# Side-chain swaps in a nanobody against a catechol 2,3-dioxygenase-like enzyme

The target was a catechol 2,3-dioxygenase-like lactoylglutathione lyase family enzyme from Actinomycetota.

Target sequence: MQISNVLAGVAVSDLPRARRWYESLFGRGVDAEPMAGLVEWHTPGGVVQLVSDPERAGGSLVTLQVPDARQALTELAERDGPTVDLDDTTSDKVLFARVTDPDGNAITVVQVREGVRLSP

Starting nanobody, numbered sequentially along the chain: EVQLVESGGGLVQTGDSLRLSCAASGSTSGINNMAWFRQAPGKQRELVARVVTGYDPYYADFAKVRFTISRDTAKQTVYLQMSSLRPEDTAVYYCAVVLSGTFYWGQGTQVTVSS

Predicted starting complex, target first:
């Protein structure tokens, strides 16, 4: 199997409400709408998809690696998104915060600490 | 492990009200997403309503006016109050919860609405 990309799907119950929440999370509008019921943000590391799938909503787990987690969370709060605590004590390898979306999906924002290489 | 016990289904007439209950038991710590689905004969299962900790409830369009989802977190119980029932509401109603990304489903309770 030759894989050219990886796309992360997040199942949601109400696409308009979820879209607004994720626009706040990413700080920008969607990059694509390939078909009805599916929108995307395109990042250098991959694609995040919102998929209208009420039966699976709430069961998605996505980790977003960012260069500066504290700044990302501060900007999220400034855009009237959720205020969440950054965990900077549990791991000597990462800083992280868990954000819950309107369907209960778990979105983790993570920063790899400077000078750290994550092992497989 | 989570077990779901649904109750409150039955045979009713058009215009009646009915209250469904679903109690979650077992390892229930961390449940933040409770929902009602329904499946009518010959149709795919569809979401009726969902409640998530920290957010307003979501309702499917057919449910917005006539149904109310509520939650008793102390009892880990979710309710569906159904009003102005119609024959098209006839279905098996399922309770669902999500814990650590895993869906748990009840066995369903039958609601039958006669003319």
């Amino acid at each position: 199997m030759q894989i050219s990309n990886v796309l992360a799907g997040v199942a949601v119950s109400d696409l308009p409400r979820a879209r607004r929440w994720y626009e706040s999370l990413f700080g920008r509008g969607v990059d694509a709408e390939p078909m009805a019921g599916l929108v995307e943000w395109h990042t250098p590391g991959g694609v995040v998809q919102l998929v209208s799938d009420p039966e699976r909503a709430g069961g998605s787990l996505v980790t977003l690696q960012v260069p500066d987690a504290r700044q990302a969370l501060t900007e999220l709060a400034e855009r009237d998104g959720p205020t969440v605590d950054l965990d900077d004590t549990t791991s000597d390898k990462v800083l992280f915060a868990r954000v819950t979306d309107p369907d209960g999906n778990a979105i983790t924002v993570v920063q790899v600490r400077e000078g750290v290489r994550l092992s497989p | 492990e989570v077990q779901l016990v649904e109750s409150g289904g039955g045979l009713v007439q058009t215009g009646d009200s009915l209250r469904l209950s679903c109690a979650a038991s077992g390892s229930t710590s961390g449940i933040n997403n409770m929902a009602w689905f329904r499946q009518a004969p010959g149709k795919q299962r569809e979401l009726v309503a969902r409640v998530v900790t920290g957010y307003d409830p979501y309702y499917a369009d057919f449910a917005k006016v006539r149904f109310t989802i509520s939650r008793d977190t102390a009892k880990q119980t979710v309710y569906l109050q159904m009003s102005s029932l119609r024959p098209e509401d006839t279905a098996v109603y399922y309770c669902a919860v999500v814990l650590s990304g895993t869906f748990y489903w009840g066995q369903g309770t039958q609601v039958t609405v006669s003319s």

None of these binders was made or assayed, and every structure and outcome is a prediction.

1. The first design combined Y55R, P57R and Y58S in the binder's CDR2 with F103W in CDR3. The starting nanobody, as the current lead, had no reliable placement on the target, so the old residues had no known partners. The swaps weakened predicted binding. The variant could not be placed either, and no single swap could be blamed.

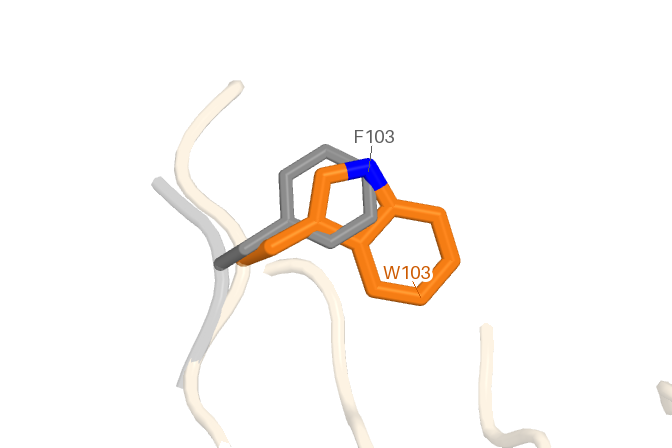
F103W with the old binder overlaid on the new pose, in the close-up colours of gray for old side chains, orange for new and blue for target residues, none of which is near enough to appear. Dashes in these pictures mark polar contacts in a single prediction; some don't hold up in repeat predictions, and the text doesn't count them.

2. S100G removed the side chain of a CDR3 serine whose contacts were unknown. Set against the current lead, the variant was predicted to bind about the same. Its position on the target remained uncertain, and the lead was retained.

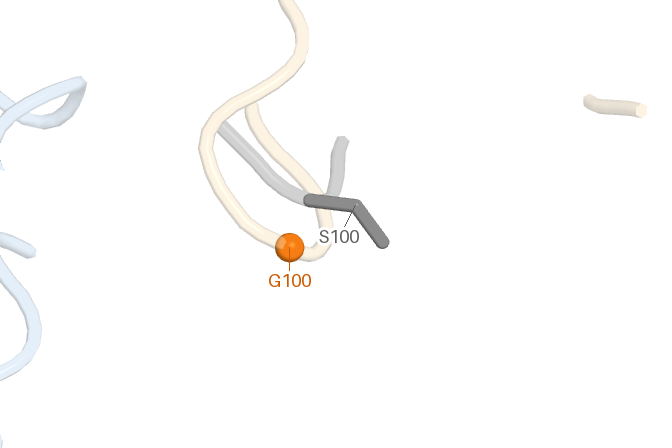
S100G, with no target residue close enough to draw.

3. This design carried N33D in CDR1, D56E in CDR2, and V98T and G101I in CDR3, all at positions with no established partners. With these swaps, the binder's modelled hold loosened. No dependable binding mode emerged to explain why.

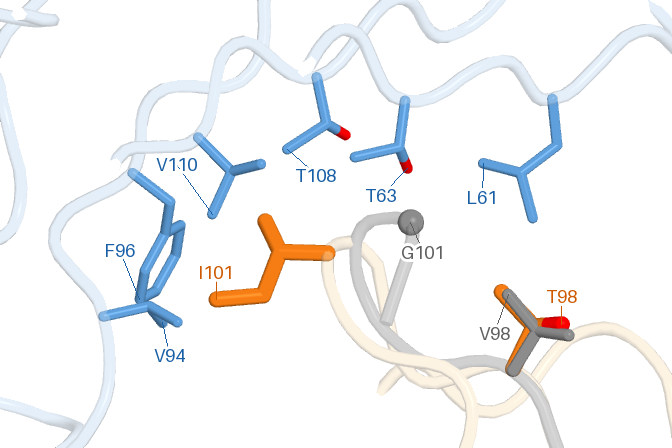
G101I and V98T, with the old binder overlaid on the new pose, near target L61, V94 and F96.

4. Y58Q exchanged an aromatic CDR2 residue, its contacts still undefined, for a flexible amide. With Y58Q in place, the binder underperformed the current lead in the predictions. The ring may have been useful, but neither complex was certain enough to show how.

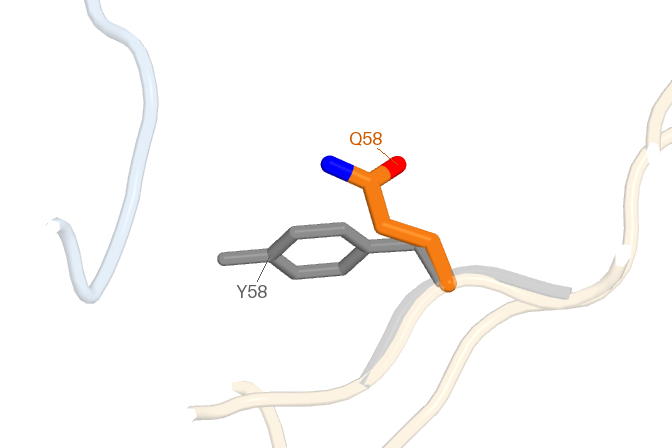
Y58Q, with the old binder overlaid on the new pose and no target residue in range.

5. T53K put a long, positively charged side chain in place of a CDR2 threonine with no assignable contacts. The predicted result was far better, and this design became the current lead. The binder now took up a defined position, yet K53 itself made no lasting contact with the target. An effect on loop shape or overall charge was possible, but the contacts did not explain the gain.

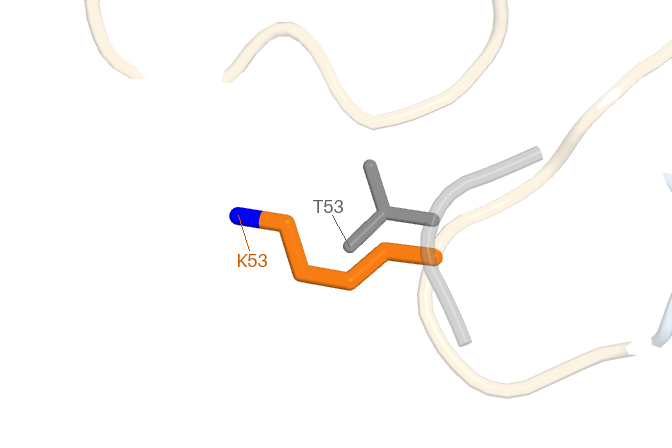
T53K, with no target residue close enough to draw.

6. Y55L replaced a CDR2 tyrosine that lay against target W21, T100, D101 and P102 and formed hydrogen bonds to W21 and the T100 backbone. The swap greatly weakened predicted binding, and the binder could no longer be placed reliably. Leucine is hydrophobic but has neither a flat ring nor a hydroxyl, and this site probably depended on their combination.

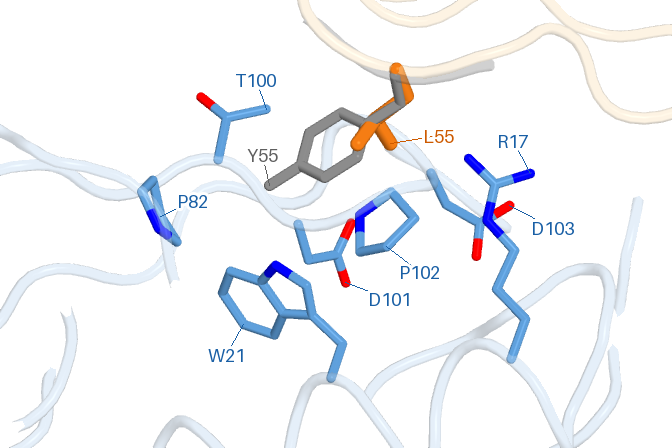
Y55L overlaid on the earlier pose, beside target W21, T100, D101 and P102.

7. V98L lengthened a CDR3 side chain that rested on target G58. Compared with the current lead, the variant was expected to bind more weakly. L98 reached both G58 and G59, but binder F103 lost its contacts with target E55 and G59, and binder Y55 stopped packing against target W21. The added bulk seemed to displace more than it contributed.

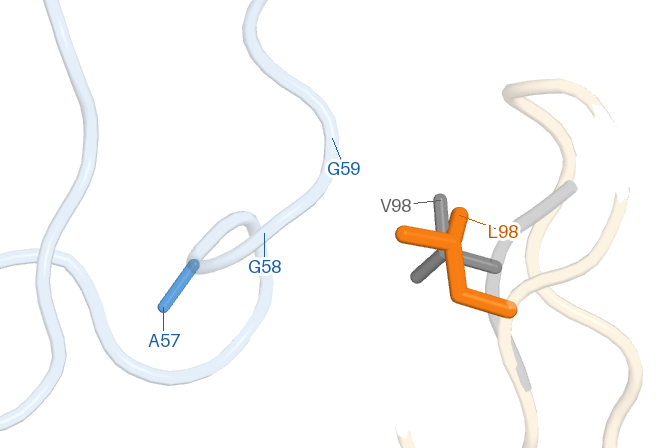
V98L beside target A57, G58 and G59.

8. F103H changed a CDR3 ring that leaned on target E55, R56 and G59. The modelled hold tightened, and the swap joined T53K in the current lead. H103 stayed against R56 and formed hydrogen bonds to the target backbone at E55, R56 and A57. Binder W105 gained contact with target E55, although binder Y55 lost its packing against target W21. Histidine probably suited this exposed backbone because its ring nitrogens offered hydrogen bonding that phenylalanine could not.

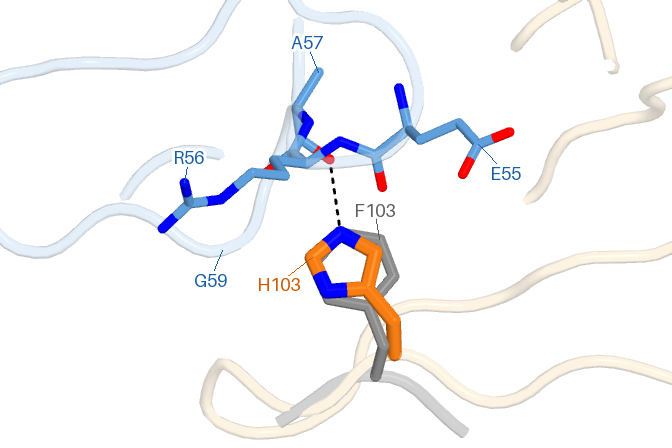
F103H beside target E55, R56, A57 and G59.

9. This design combined Y55D, D56Y and Y58W in CDR2 with V98I in CDR3. Binder Y55 had been bonded to target W21 and T100, and binder D56, through its backbone, to target R17. Binder Y58 had rested on target S13 and D14, and V98 on target G58. With the swaps in place, the binder fell far below the current lead in predicted binding and had no trustworthy placement. Losing Y55 was a plausible cause, given Y55L, but its share could not be separated.

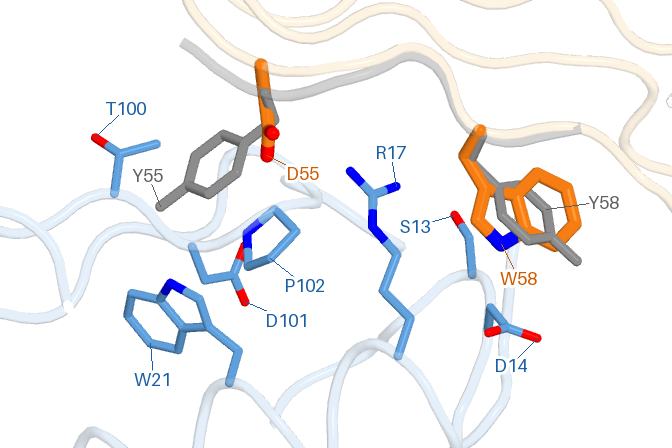
Y55D and Y58W overlaid on the earlier pose, with target S13, D14, R17, W21 and P102.

10. G101N added an amide side chain to a CDR3 glycine that only grazed target G59. The predicted verdict was worse. N101 sat more fully against G59, so the contacts did not account for the decline. The loop may have relied on glycine's backbone freedom in this sequence.

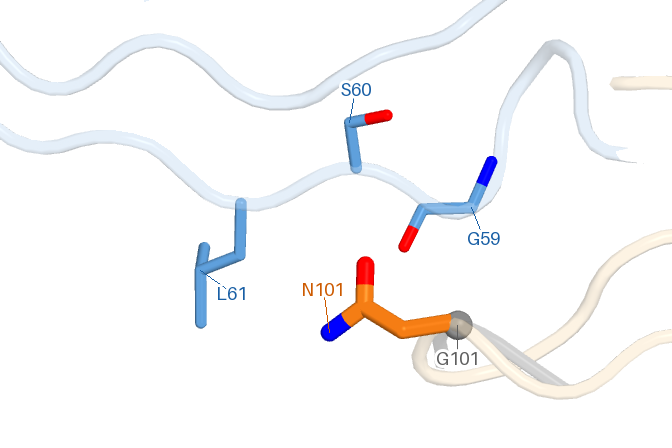
G101N beside target G59, S60 and L61.

11. D56P altered the CDR2 residue whose backbone formed a hydrogen bond to target R17. The swap weakened predicted binding. P56 kept no stable contact, and a new contact between binder Y58 and target R17 did not compensate. Proline restricts the backbone and lacks an amide hydrogen, either of which could have cost the bond.

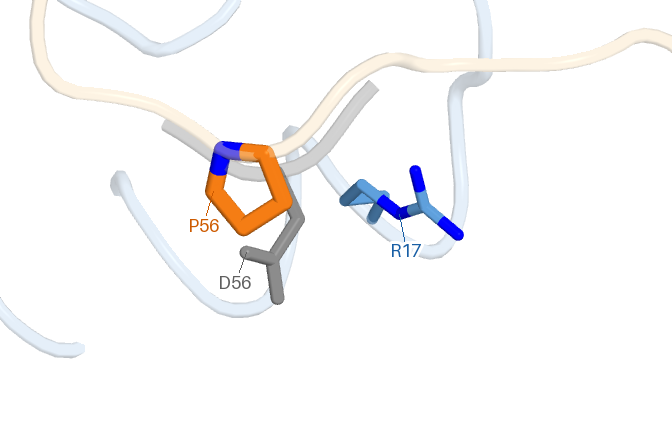
D56P beside target R17.

12. S100G was tried again, now in a positioned binder whose CDR3 serine made no persistent contact. The variant and the current lead were predicted to bind about equally. G100 also stayed clear of the target, suggesting that the side chain mattered little, and the swap was not kept.

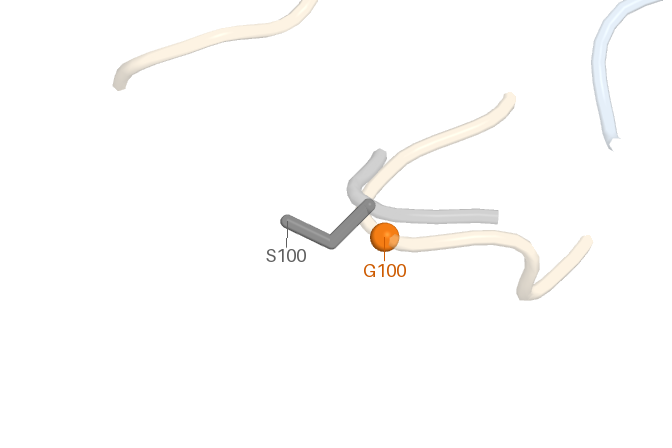
S100G, with no target residue in range.

13. G30N gave a side chain to a CDR1 glycine that had no regular partner on the target. The binder's modelled hold loosened sharply. N30 found no partner either, so the cause was not evident at the interface. Glycine may have allowed a turn or a tight fit within the loop.

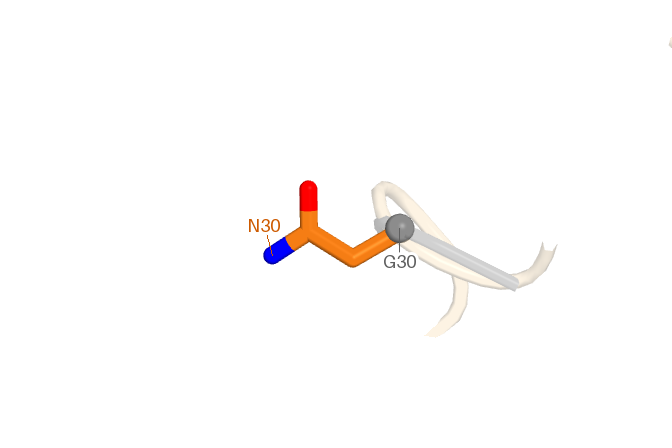
G30N, with no target residue close enough to draw.

14. N33T replaced a CDR1 asparagine that was hydrogen-bonded to the target backbone at A57 and D103. The resulting binder trailed the current lead by a wide predicted margin. T33 merely brushed target D103 and G104. Binder R50 picked up a bond to the A57 backbone, but binder H103 lost its bond to that of target R56. The shorter, branched threonine apparently could not span the gap that the amide had bridged.

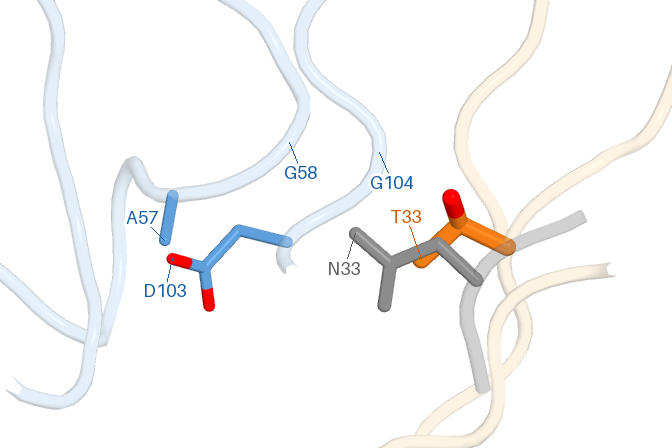
N33T beside target A57, G58, D103 and G104.

15. V52I added a methylene group to a CDR2 valine nestled against target P102 and D103. The predicted result was far worse, and the complex lost its defined arrangement. Since both residues are hydrophobic and branched, the likeliest explanation was that the site had no spare room.

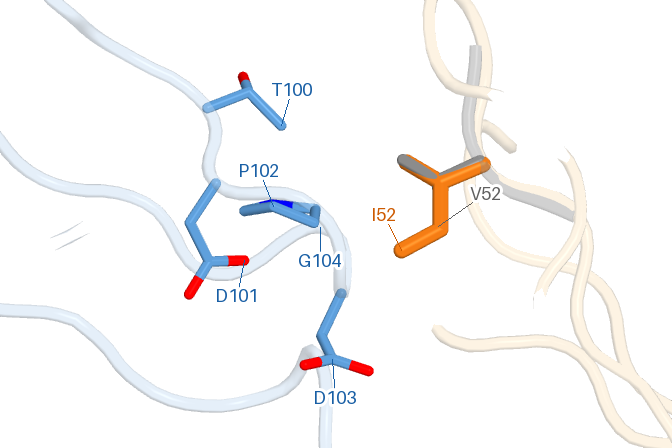
V52I overlaid on the earlier pose, beside target P102 and D103 and their neighbours.

16. Y58R replaced the CDR2 tyrosine lying across target S13 and D14. The swap greatly weakened predicted binding and left the binder's position unresolved. Arginine might have paired with D14, but charge appeared to be no substitute for a flat ring, consistent with the earlier decline on Y58Q.

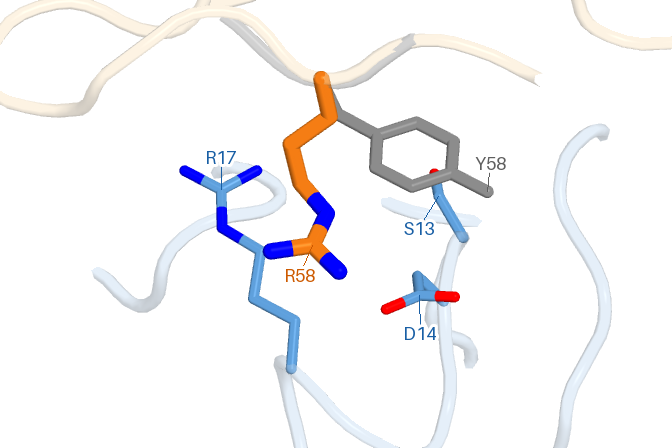
Y58R overlaid on the earlier pose, beside target S13, D14 and R17.

17. This design combined N32Q and M34Q in CDR1 with S100G and G101N in CDR3. Binder N32 had lightly touched target T100 and G104, and binder G101 had grazed target G59, while M34 and S100 had no lasting contacts. Against the current lead, the variant was predicted to bind tighter, and all four swaps were carried forward. Neither glutamine engaged the target steadily. G100 skimmed target G58 and G59, and N101 settled against G59. Binder Y58 gained a hydrogen bond to target D14, while V98 left target G58. Alone, S100G had been neutral and G101N unfavorable. The new glycine may have restored flexibility beside N101, or the CDR1 swaps may have helped, but no variant distinguished these possibilities.

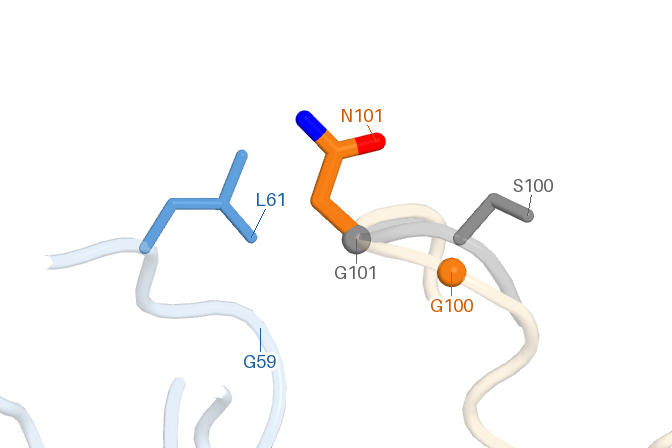
G101N and S100G beside target G59 and L61.

18. K53T in CDR2, with G100S, N101G and H103F in CDR3, restored starting residues. Binder K53 had no steady partner, G100 and N101 adjoined target G58 and G59, and H103 was bonded to the target backbone from E55 to A57. With these swaps, the modelled hold loosened drastically and the binder's placement became uncertain again. This agreed with the earlier gains from T53K and F103H, and showed that the CDR1 glutamines were not sufficient by themselves.

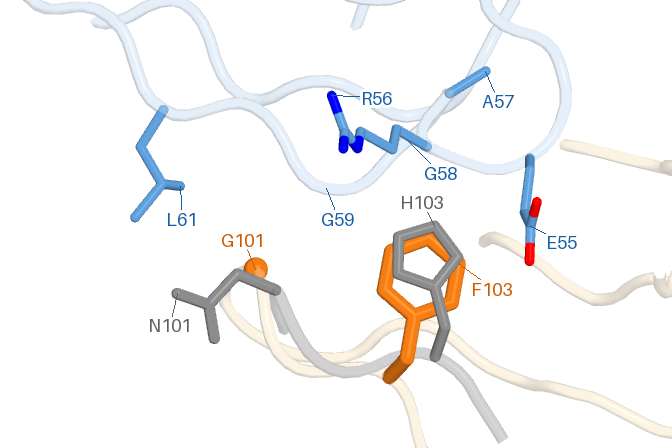
H103F and N101G beside target E55, R56, A57, G58 and G59.

Design 17 was the best overall. It carried N32Q, M34Q, T53K, S100G, G101N and F103H, and was predicted to bind far better than the starting nanobody, with a well-defined interface.

Final sequence: EVQLVESGGGLVQTGDSLRLSCAASGSTSGIQNQAWFRQAPGKQRELVARVVKGYDPYYADFAKVRFTISRDTAKQTVYLQMSSLRPEDTAVYYCAVVLGNTHYWGQGTQVTVSS

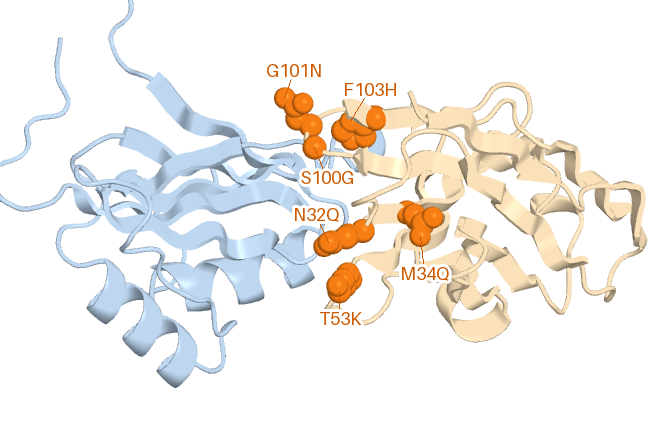
The final complex, with the target pale blue, the binder pale orange and side chains that differ from the start as orange spheres.

The predictions favored a CDR2 with tyrosine at 55 against target W21 and T100 to P102, and tyrosine at 58 across target S13, D14 and R17. They also favored a compact valine at 52 against target P102 and D103, and a backbone at 56 free to bond with target R17. Exposed target backbone suited polar binder groups: N33 at target D103, and H103 along target E55 to A57.

The modelled interface also drew on binder residues that were never varied. R50 formed a salt bridge with target D103 and hydrogen bonds to target S13 and the P54 backbone. In the framework, R45 paired with target E55, while F37, L47 and W105 covered target P54 and E55.

Away from direct contact, the predictions preferred lysine at binder position 53 and glycine at 30, and they favored N101 only in company with the other swaps of design 17. They argued against replacing either CDR2 tyrosine, adding bulk at 52 or 98, shortening the side chain at 33, or placing proline at 56.